User: The target is a halobacterial output domain-containing protein from Halobacteria, possibly just one domain of it. The binder is a nanobody.

Target: MVISSEPAVDPADLLERAYDDAIVYGDIDGETVLHEGPVRILANGWVELPTDRLLSPDAVHHIDTQ

Starting nanobody: QLQLVESGGGLVQPGGSLRLSCEASGFTVSTSNMGWYRQAPGKQRELVAFIDTSGSTIYADSVKGRFTISRDNAKNTVYLQMNSLRPEDTAIYYCAKLVIQPTPNRIDWKMYWGKGTPVTVSS

Predicted structure:
């Protein structure tokens, strides 16, 4: 645990949460956009979309969260 | 160094059973997100079964009730028990480890794959 005047972000806290304005990419170059908008990222790496659809981790390359 | 070694594939008749093994080294299976995937000739690789760090499992609809993913933490090994095999289960089966690398603005998914073990279901 790191203590400072501004707490460091624990990487585990970036999972199991919702993001309002994310871009989900299927490849390293960002040419395949799987979803844009709200998502929930689960601790096991599955991605939940607003319509109760789940993206399997093997389909996701990266997510930009801001 | 991270390694995944699959074994247990082979030729089996329809209705038969096989158990695939994936022995891991360089990391601990019990604290990892692990899966079995398969790729038939001319098809994309697809999920078969997934087991997360809590032991919760997810299966493709096509294998539910027939396949079971499990792990033996003492042997650092993940298994896929395949029952009631069908010709459409013919594929190369791959063990995989999922690593998630979260940072404040970006989260990356990285899949580590084994070499694969071929399974043929044929009369």
């Amino acid at each position: 645990m790191v203590i400072s005047s501004e707490p460091a972000v624990d990487p585990a806290d970036l999972l199991e949460r919702a993001y309002d304005d994310a871009i989900v990419y299927g490849d390293i170059d960002g040419e395949t956009v799987l979803h844009e908008g709200p998502v929930r990222i689960l601790a096991n790496g599955w991605v939940e979309l607003p319509t109760d659809r789940l993206l399997s981790p093997d389909a996701v390359h990266h997510i930009d969260t801001q | 160094q991270l390694q995944l070694v699959e074994s247990g594939g082979g030729l089996v008749q329809p209705g038969g059973s096989l158990r695939l093994s994936c022995e891991a080294s360089g990391f601990t299976v019990s604290t990892s997100n692990m899966g079995w995937y398969r790729q038939a000739p001319g098809k994309q690789r697809e999920l078969v079964a997934f087991i997360d760090t809590s032991g919760s499992t997810i299966y493709a609809d096509s294998v539910k009730g027939r396949f079971t993913i499990s792990r033996d933490n003492a042997k650092n090994t993940v298994y896929l028990q395949m029952n009631s095999l069908r010709p459409e289960d013919t594929a190369i089966y791959y063990c995989a480890k999922l690593v998630i690398q979260p940072t404040p603005n970006r989260i990356d998914w990285k899949m580590y794959w084994g070499k694969g073990t071929p399974v043929t279901v044929s009369s």

What does the site look like?

Reply: It includes the target's helical residues P11, L14, L15's neighbourhood and P57 to D58, a stretch from I41 to V47, and a strand from H61 to D64 that leads into a loop at T65. All structures and binding effects here come from a prediction model, not from laboratory measurement. Numbering is sequential along each chain and follows no antibody scheme. Each variant is built on the best design so far, the incumbent, and compared with it.

User: Binder I107, in the CDR3 loop, rests against target L15, Y19 and I41 and shares a backbone hydrogen bond with I63. Is complex formation favoured or disfavoured by I107→V?

Reply: Strongly disfavoured, in the prediction. No reliable binding arrangement emerges. Valine keeps the branching but is a carbon shorter, so it may underfill this hydrophobic patch.

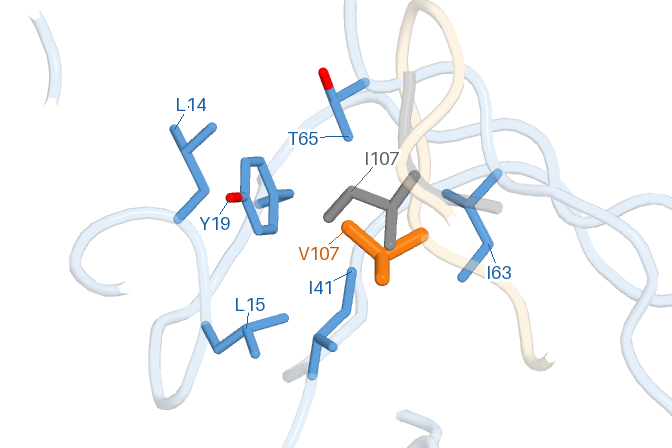
I107→V near target L15, Y19 and I41, with the old side chain gray, the new one orange and target residues blue. In every panel, a dashed line is a polar contact in that particular model; the description keeps to bonds found in a majority of the models.

User: L98, also in CDR3, touches target P57. State whether L98→N is favourable or unfavourable for binding.

Reply: It is predicted to be very unfavourable. The nanobody cannot be placed with confidence. A polar amide is probably a poor partner for proline's nonpolar ring.

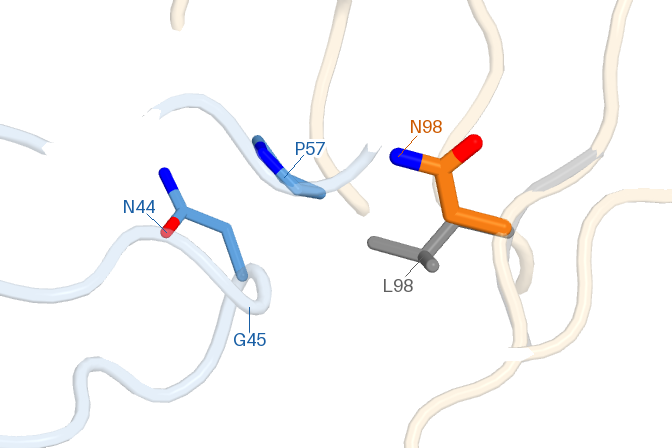
L98→N overlaid on the earlier pose, near target N44, G45 and P57.

User: I58, in CDR2, lies against target W46. Is I58→L an upgrade over the incumbent?

Reply: No, it's a predicted downgrade, and the new contacts are uncertain. Leucine is just as large and also hydrophobic, which suggests that the position of the branch matters beside this tryptophan.

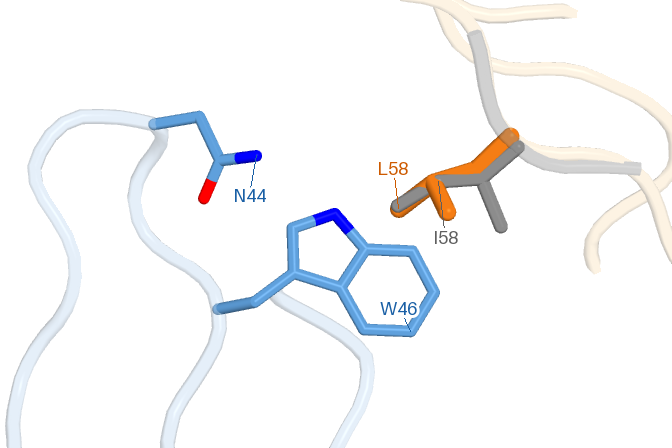
I58→L beside target N44 and W46.

User: N105, in CDR3, makes backbone hydrogen bonds with target T65. Does N105→S weaken or strengthen the association?

Reply: It weakens it greatly in the model, leaving no dependable pose. Serine has the same backbone atoms, so the contacts don't explain this. Asparagine may help shape the loop.

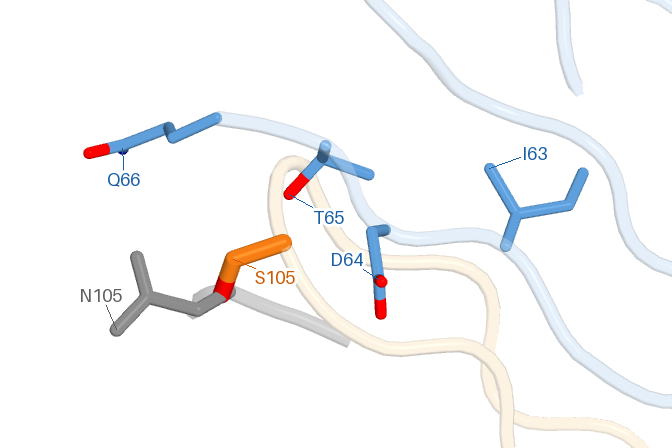
N105→S overlaid on the earlier pose, near target D64, T65 and Q66.

User: D52, in CDR2, contacts target N44. Is complex formation favoured or disfavoured by D52→Y?

Reply: Heavily disfavoured, as modelled. The complex has no clear geometry, but a bulky ring might crowd the target loop where the short aspartate fits.

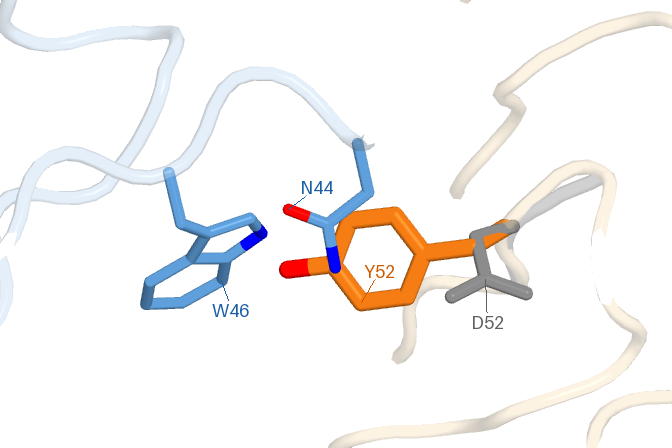
D52→Y overlaid on the earlier pose, near target N44 and W46.

User: F50, in CDR2, meets target N44, W46 and P57. Is F50→L favourable or unfavourable for binding?

Reply: Unfavourable, by prediction, with the binder's placement left in doubt. Leucine probably cannot reproduce the broad, flat surface that phenylalanine offers the tryptophan and proline rings.

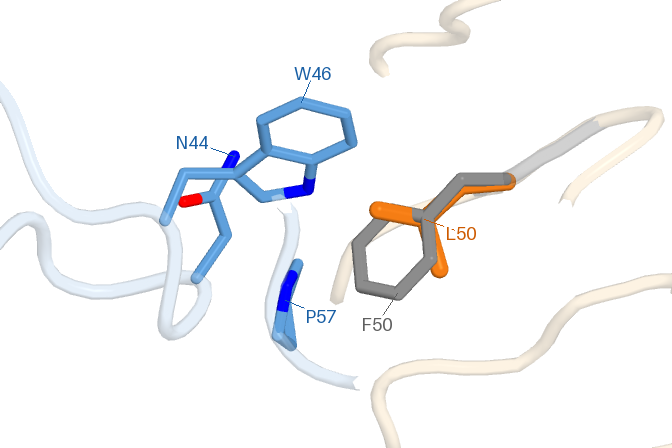
F50→L overlaid on the earlier pose, near target N44, W46 and P57.

User: Back to binder L98, against target P57. Is L98→F an upgrade?

Reply: No, it's a large computed downgrade, and no convincing complex results. Phenylalanine is hydrophobic yet fares badly, as asparagine does, so this position seems to need leucine's size and shape as well as its nonpolar character.

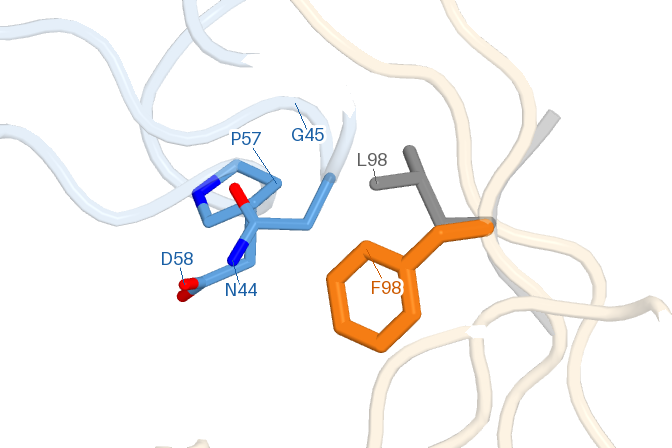
L98→F overlaid on the earlier pose, near target G45, P57 and D58.

User: W109, in CDR3, nestles among target I41, G45, V47, P57 and V60 through I63. It hydrogen-bonds to the backbone of G45 and pairs its own backbone with that of H61. Does W109→G weaken or strengthen the association?

Reply: It is expected to weaken it severely. The model finds no trustworthy fit. Removing the side chain presumably empties the pocket and loosens the loop.

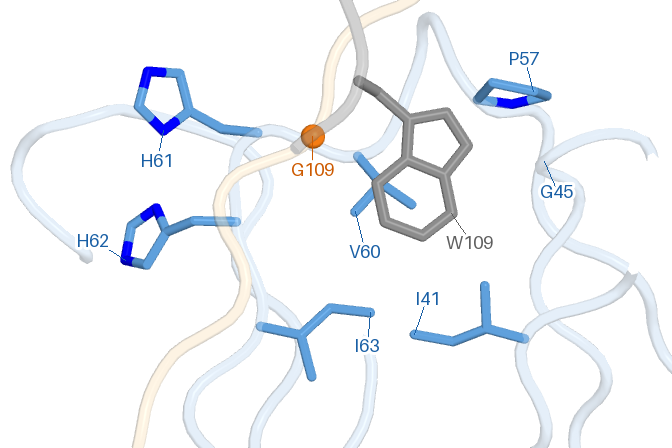
W109→G among target I41, G45, P57, V60 and I63.

User: N33, in CDR1, touches target N44. Is complex formation favoured or disfavoured by N33→L?

Reply: Favoured, in the prediction, and this variant becomes the incumbent. L33 still touches target N44, while binder D52 no longer does. Since the old residue supplies packing without an evident hydrogen bond to the target, leucine may do the same job without the cost of stripping water from an amide.

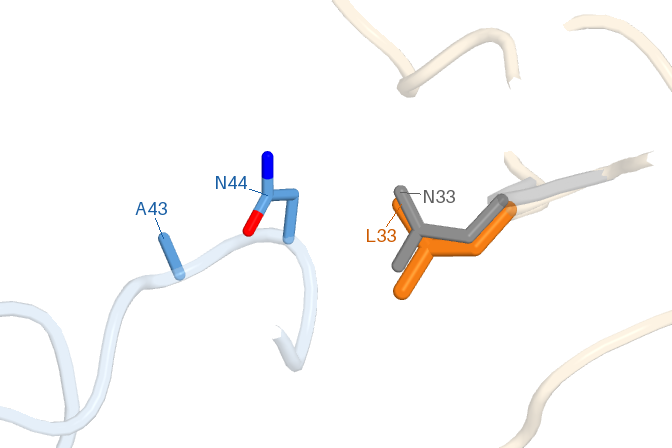
N33→L beside target A43 and N44.

User: T103, in CDR3, only grazes target L14. With L33 in place, state whether T103→S is favourable or unfavourable.

Reply: Neither; it looks neutral in the model and is not carried forward. Serine brushes L14 just as lightly, so threonine's methyl group probably contributes little.

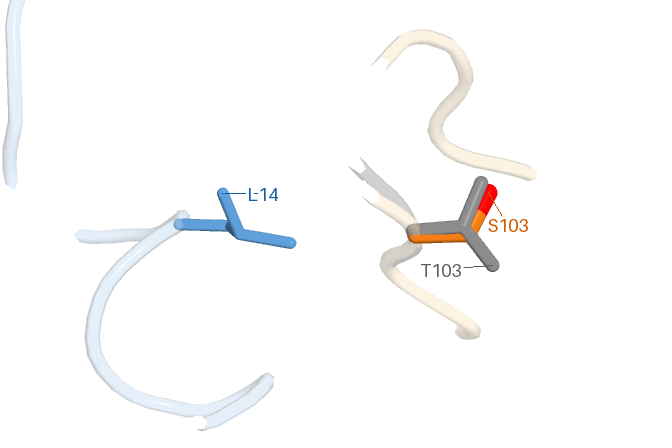
T103→S beside target L14.

User: Its neighbour P102 sits against target P11, L14 and L15. Is P102→L an upgrade over the incumbent?

Reply: No, it's a modelled downgrade. Leucine gives up those contacts and only skims target Y19. Elsewhere, binder F50, I107 and W109 lose target W46, L15 and H62, respectively. Proline's rigid ring may hold CDR3 in a shape that seats the wider interface.

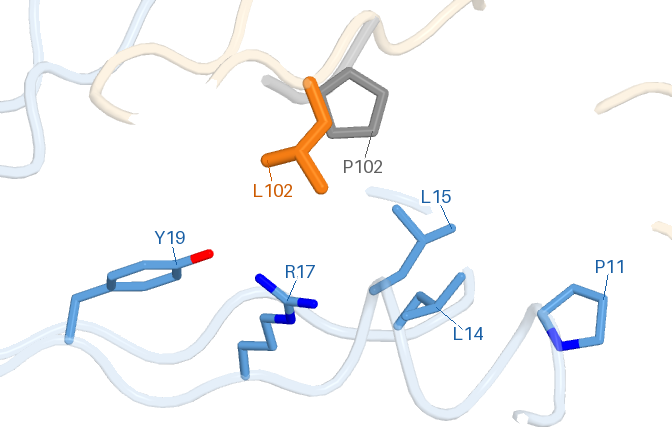
P102→L near target P11, L14, L15 and Y19.

User: In the incumbent, I107 touches target L15, I41 and T65 and keeps its backbone bond with I63. Does I107→L weaken or strengthen the association?

Reply: It weakens the predicted association. Leucine retains I41 and the backbone bond but loses L15 and T65. Binder P102 and W109 also lose target L15 and H62, and binder P104 loses its hydrogen bond to T65, although D52 regains target N44. Taken with valine, this suggests that both isoleucine's length and its branching matter.

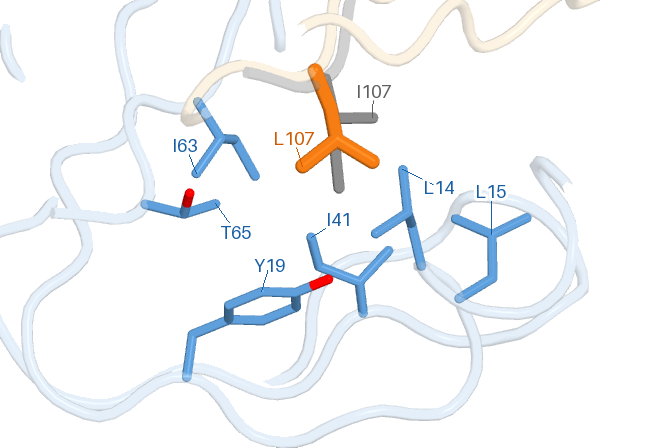
I107→L among target L15, I41, I63 and T65.

User: Binder L98 still rests on target P57. Is complex formation favoured or disfavoured by L98→N now that L33 is present?

Reply: Strongly disfavoured again, according to the model, with no settled pose. L33 apparently does not compensate for a polar group facing the proline.

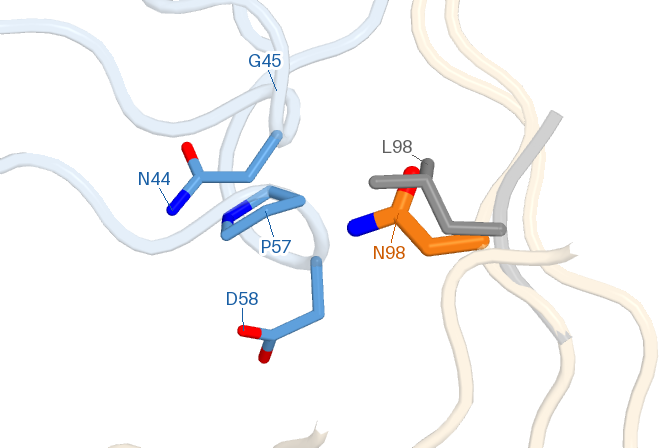
L98→N overlaid on the incumbent's pose, near target G45, P57 and D58.

User: R106, in CDR3, lies along target H62. Is R106→I favourable or unfavourable for binding?

Reply: Highly unfavourable, as computed. Isoleucine keeps H62 and adds target D64, but binder P102 and I107 both lose target L15, and I107 also loses I41. A branched nonpolar group beside an acidic residue may shift the loop, so that a local gain costs hydrophobic contacts nearby.

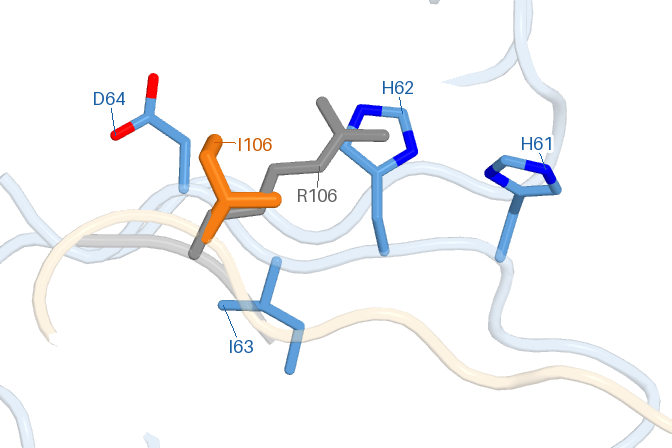
R106→I beside target H62 and D64.

User: Returning to binder I107, against target L15, I41 and T65, is I107→H an upgrade?

Reply: No, the prediction is a steep downgrade. The pose is too uncertain to assign contacts. Histidine's flat, polar ring is likely a poor match for the aliphatic side chains of L15 and I41.

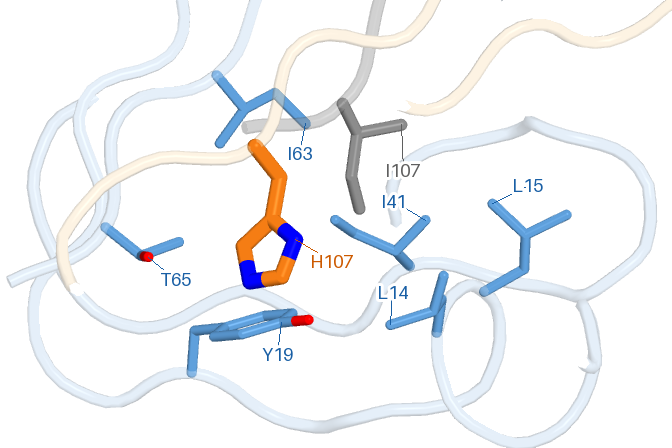
I107→H among target L15, Y19, I41 and T65.

User: At that same position, does I107→S weaken or strengthen the association?

Reply: It weakens it sharply in the model, again without a credible pose. Serine is both small and polar, so it probably leaves the hydrophobic patch uncovered.

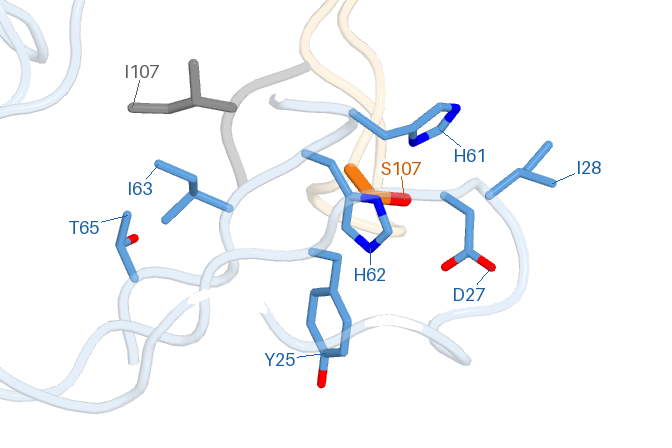
I107→S overlaid on the earlier pose, with target Y25, H62, I63 and T65.

User: Binder W109 still fills the pocket lined by target I41, G45, V47, P57, V60, H62 and I63, with hydrogen bonds to G45 and H61. Is complex formation favoured or disfavoured by W109→Y?

Reply: Favoured, by prediction, so the incumbent now carries both L33 and Y109. Tyrosine preserves the hydrogen bonds and the packing against G45, P57, V60 and I63. It loses I41, V47 and H62, and binder I100 loses target L15. The contacts alone don't explain the gain, though a smaller ring may reach G45's backbone with less strain.

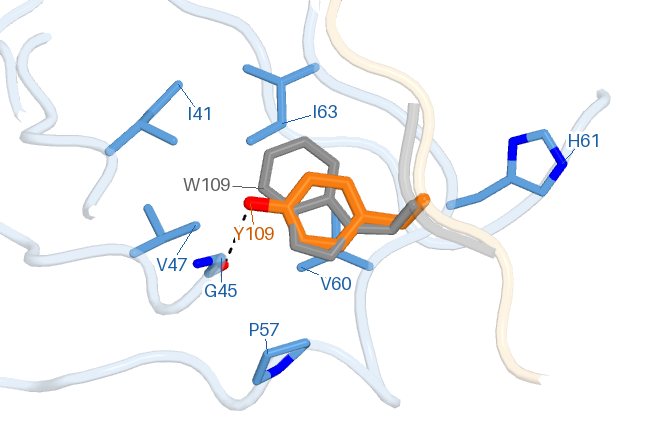
W109→Y among target G45, P57, V60, H61 and I63.

User: Binder R106 remains against target H62. State whether R106→Y is favourable or unfavourable.

Reply: It is predicted to be very unfavourable. Like isoleucine, tyrosine touches H62 and D64 while other contacts disappear: binder I100 leaves target G45, P102 leaves L15, and P104 loses its hydrogen bond to T65. Both substitutions suggest that arginine's flexibility, or its positive charge near D64, helps keep the loop seated.

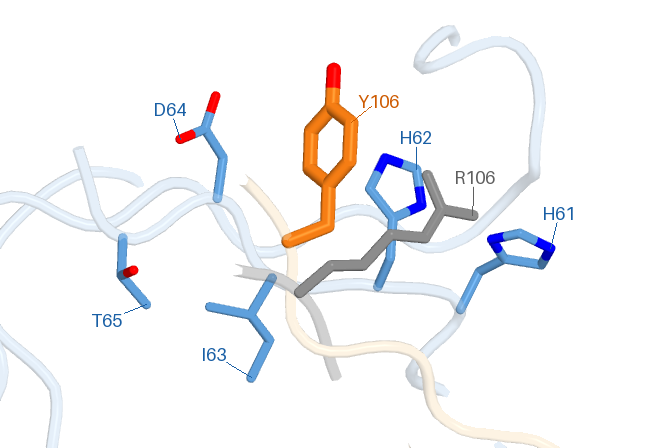
R106→Y beside target H62, D64 and T65.

User: Binder Y109 contacts target G45, P57, V60 and I63 and hydrogen-bonds to the backbones of G45 and H61. Is Y109→K an upgrade over the incumbent?

Reply: No, it's a major predicted downgrade, and no well-defined complex appears. Lysine can donate hydrogen bonds, but it lacks a ring and would probably bury a charge in a largely nonpolar pocket.

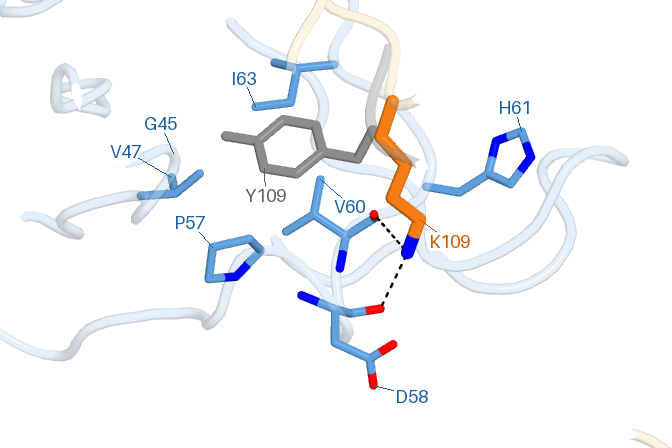
Y109→K among target G45, P57, V60 and I63.

User: Which design comes out best overall?

Reply: The one with N33→L and W109→Y. It is predicted to bind far better than the starting nanobody, though confidence in its modelled interface is only moderate.

Its sequence: QLQLVESGGGLVQPGGSLRLSCEASGFTVSTSLMGWYRQAPGKQRELVAFIDTSGSTIYADSVKGRFTISRDNAKNTVYLQMNSLRPEDTAIYYCAKLVIQPTPNRIDYKMYWGKGTPVTVSS

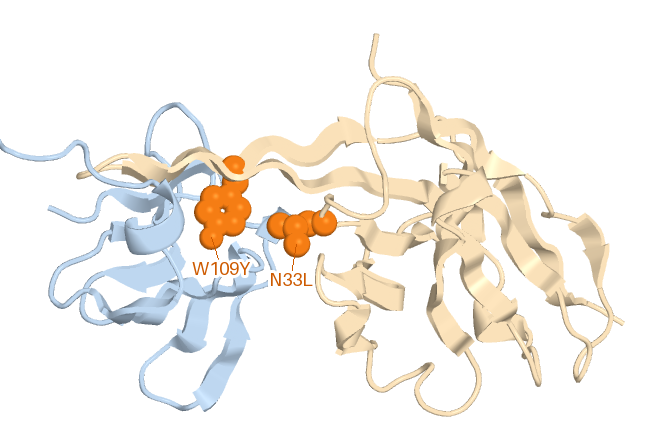
The whole complex, with the target pale blue, the binder pale orange, and the substituted side chains L33 and Y109 as orange spheres.

User: What does this target want from a binder?

Reply: The predictions favour a CDR3 that runs along the target's strand, with binder positions 105, 107 and 109 pairing backbone to backbone with target T65, I63 and H61. Position 109 does best with an aromatic ring that can donate a hydrogen bond to target G45, tyrosine ahead of tryptophan. At 107, isoleucine against target L15 and I41 beats every alternative tried. Binder P102, N105 and R106 are worth keeping, probably in part for the loop's shape, while the peripheral position 103 accepts threonine or serine.

Around that core, the predictions favour leucine at 98 against target P57, phenylalanine at 50 and isoleucine at 58 against target W46, and leucine at 33 against target N44. They disfavour polar replacements at 98 and 107, glycine or lysine at 109, bulky rings at 52 and 98, and hydrophobic replacements for R106. Even swapping isoleucine for leucine costs predicted binding at 58 and 107, so the target appears to want a matching shape as well as a hydrophobic surface.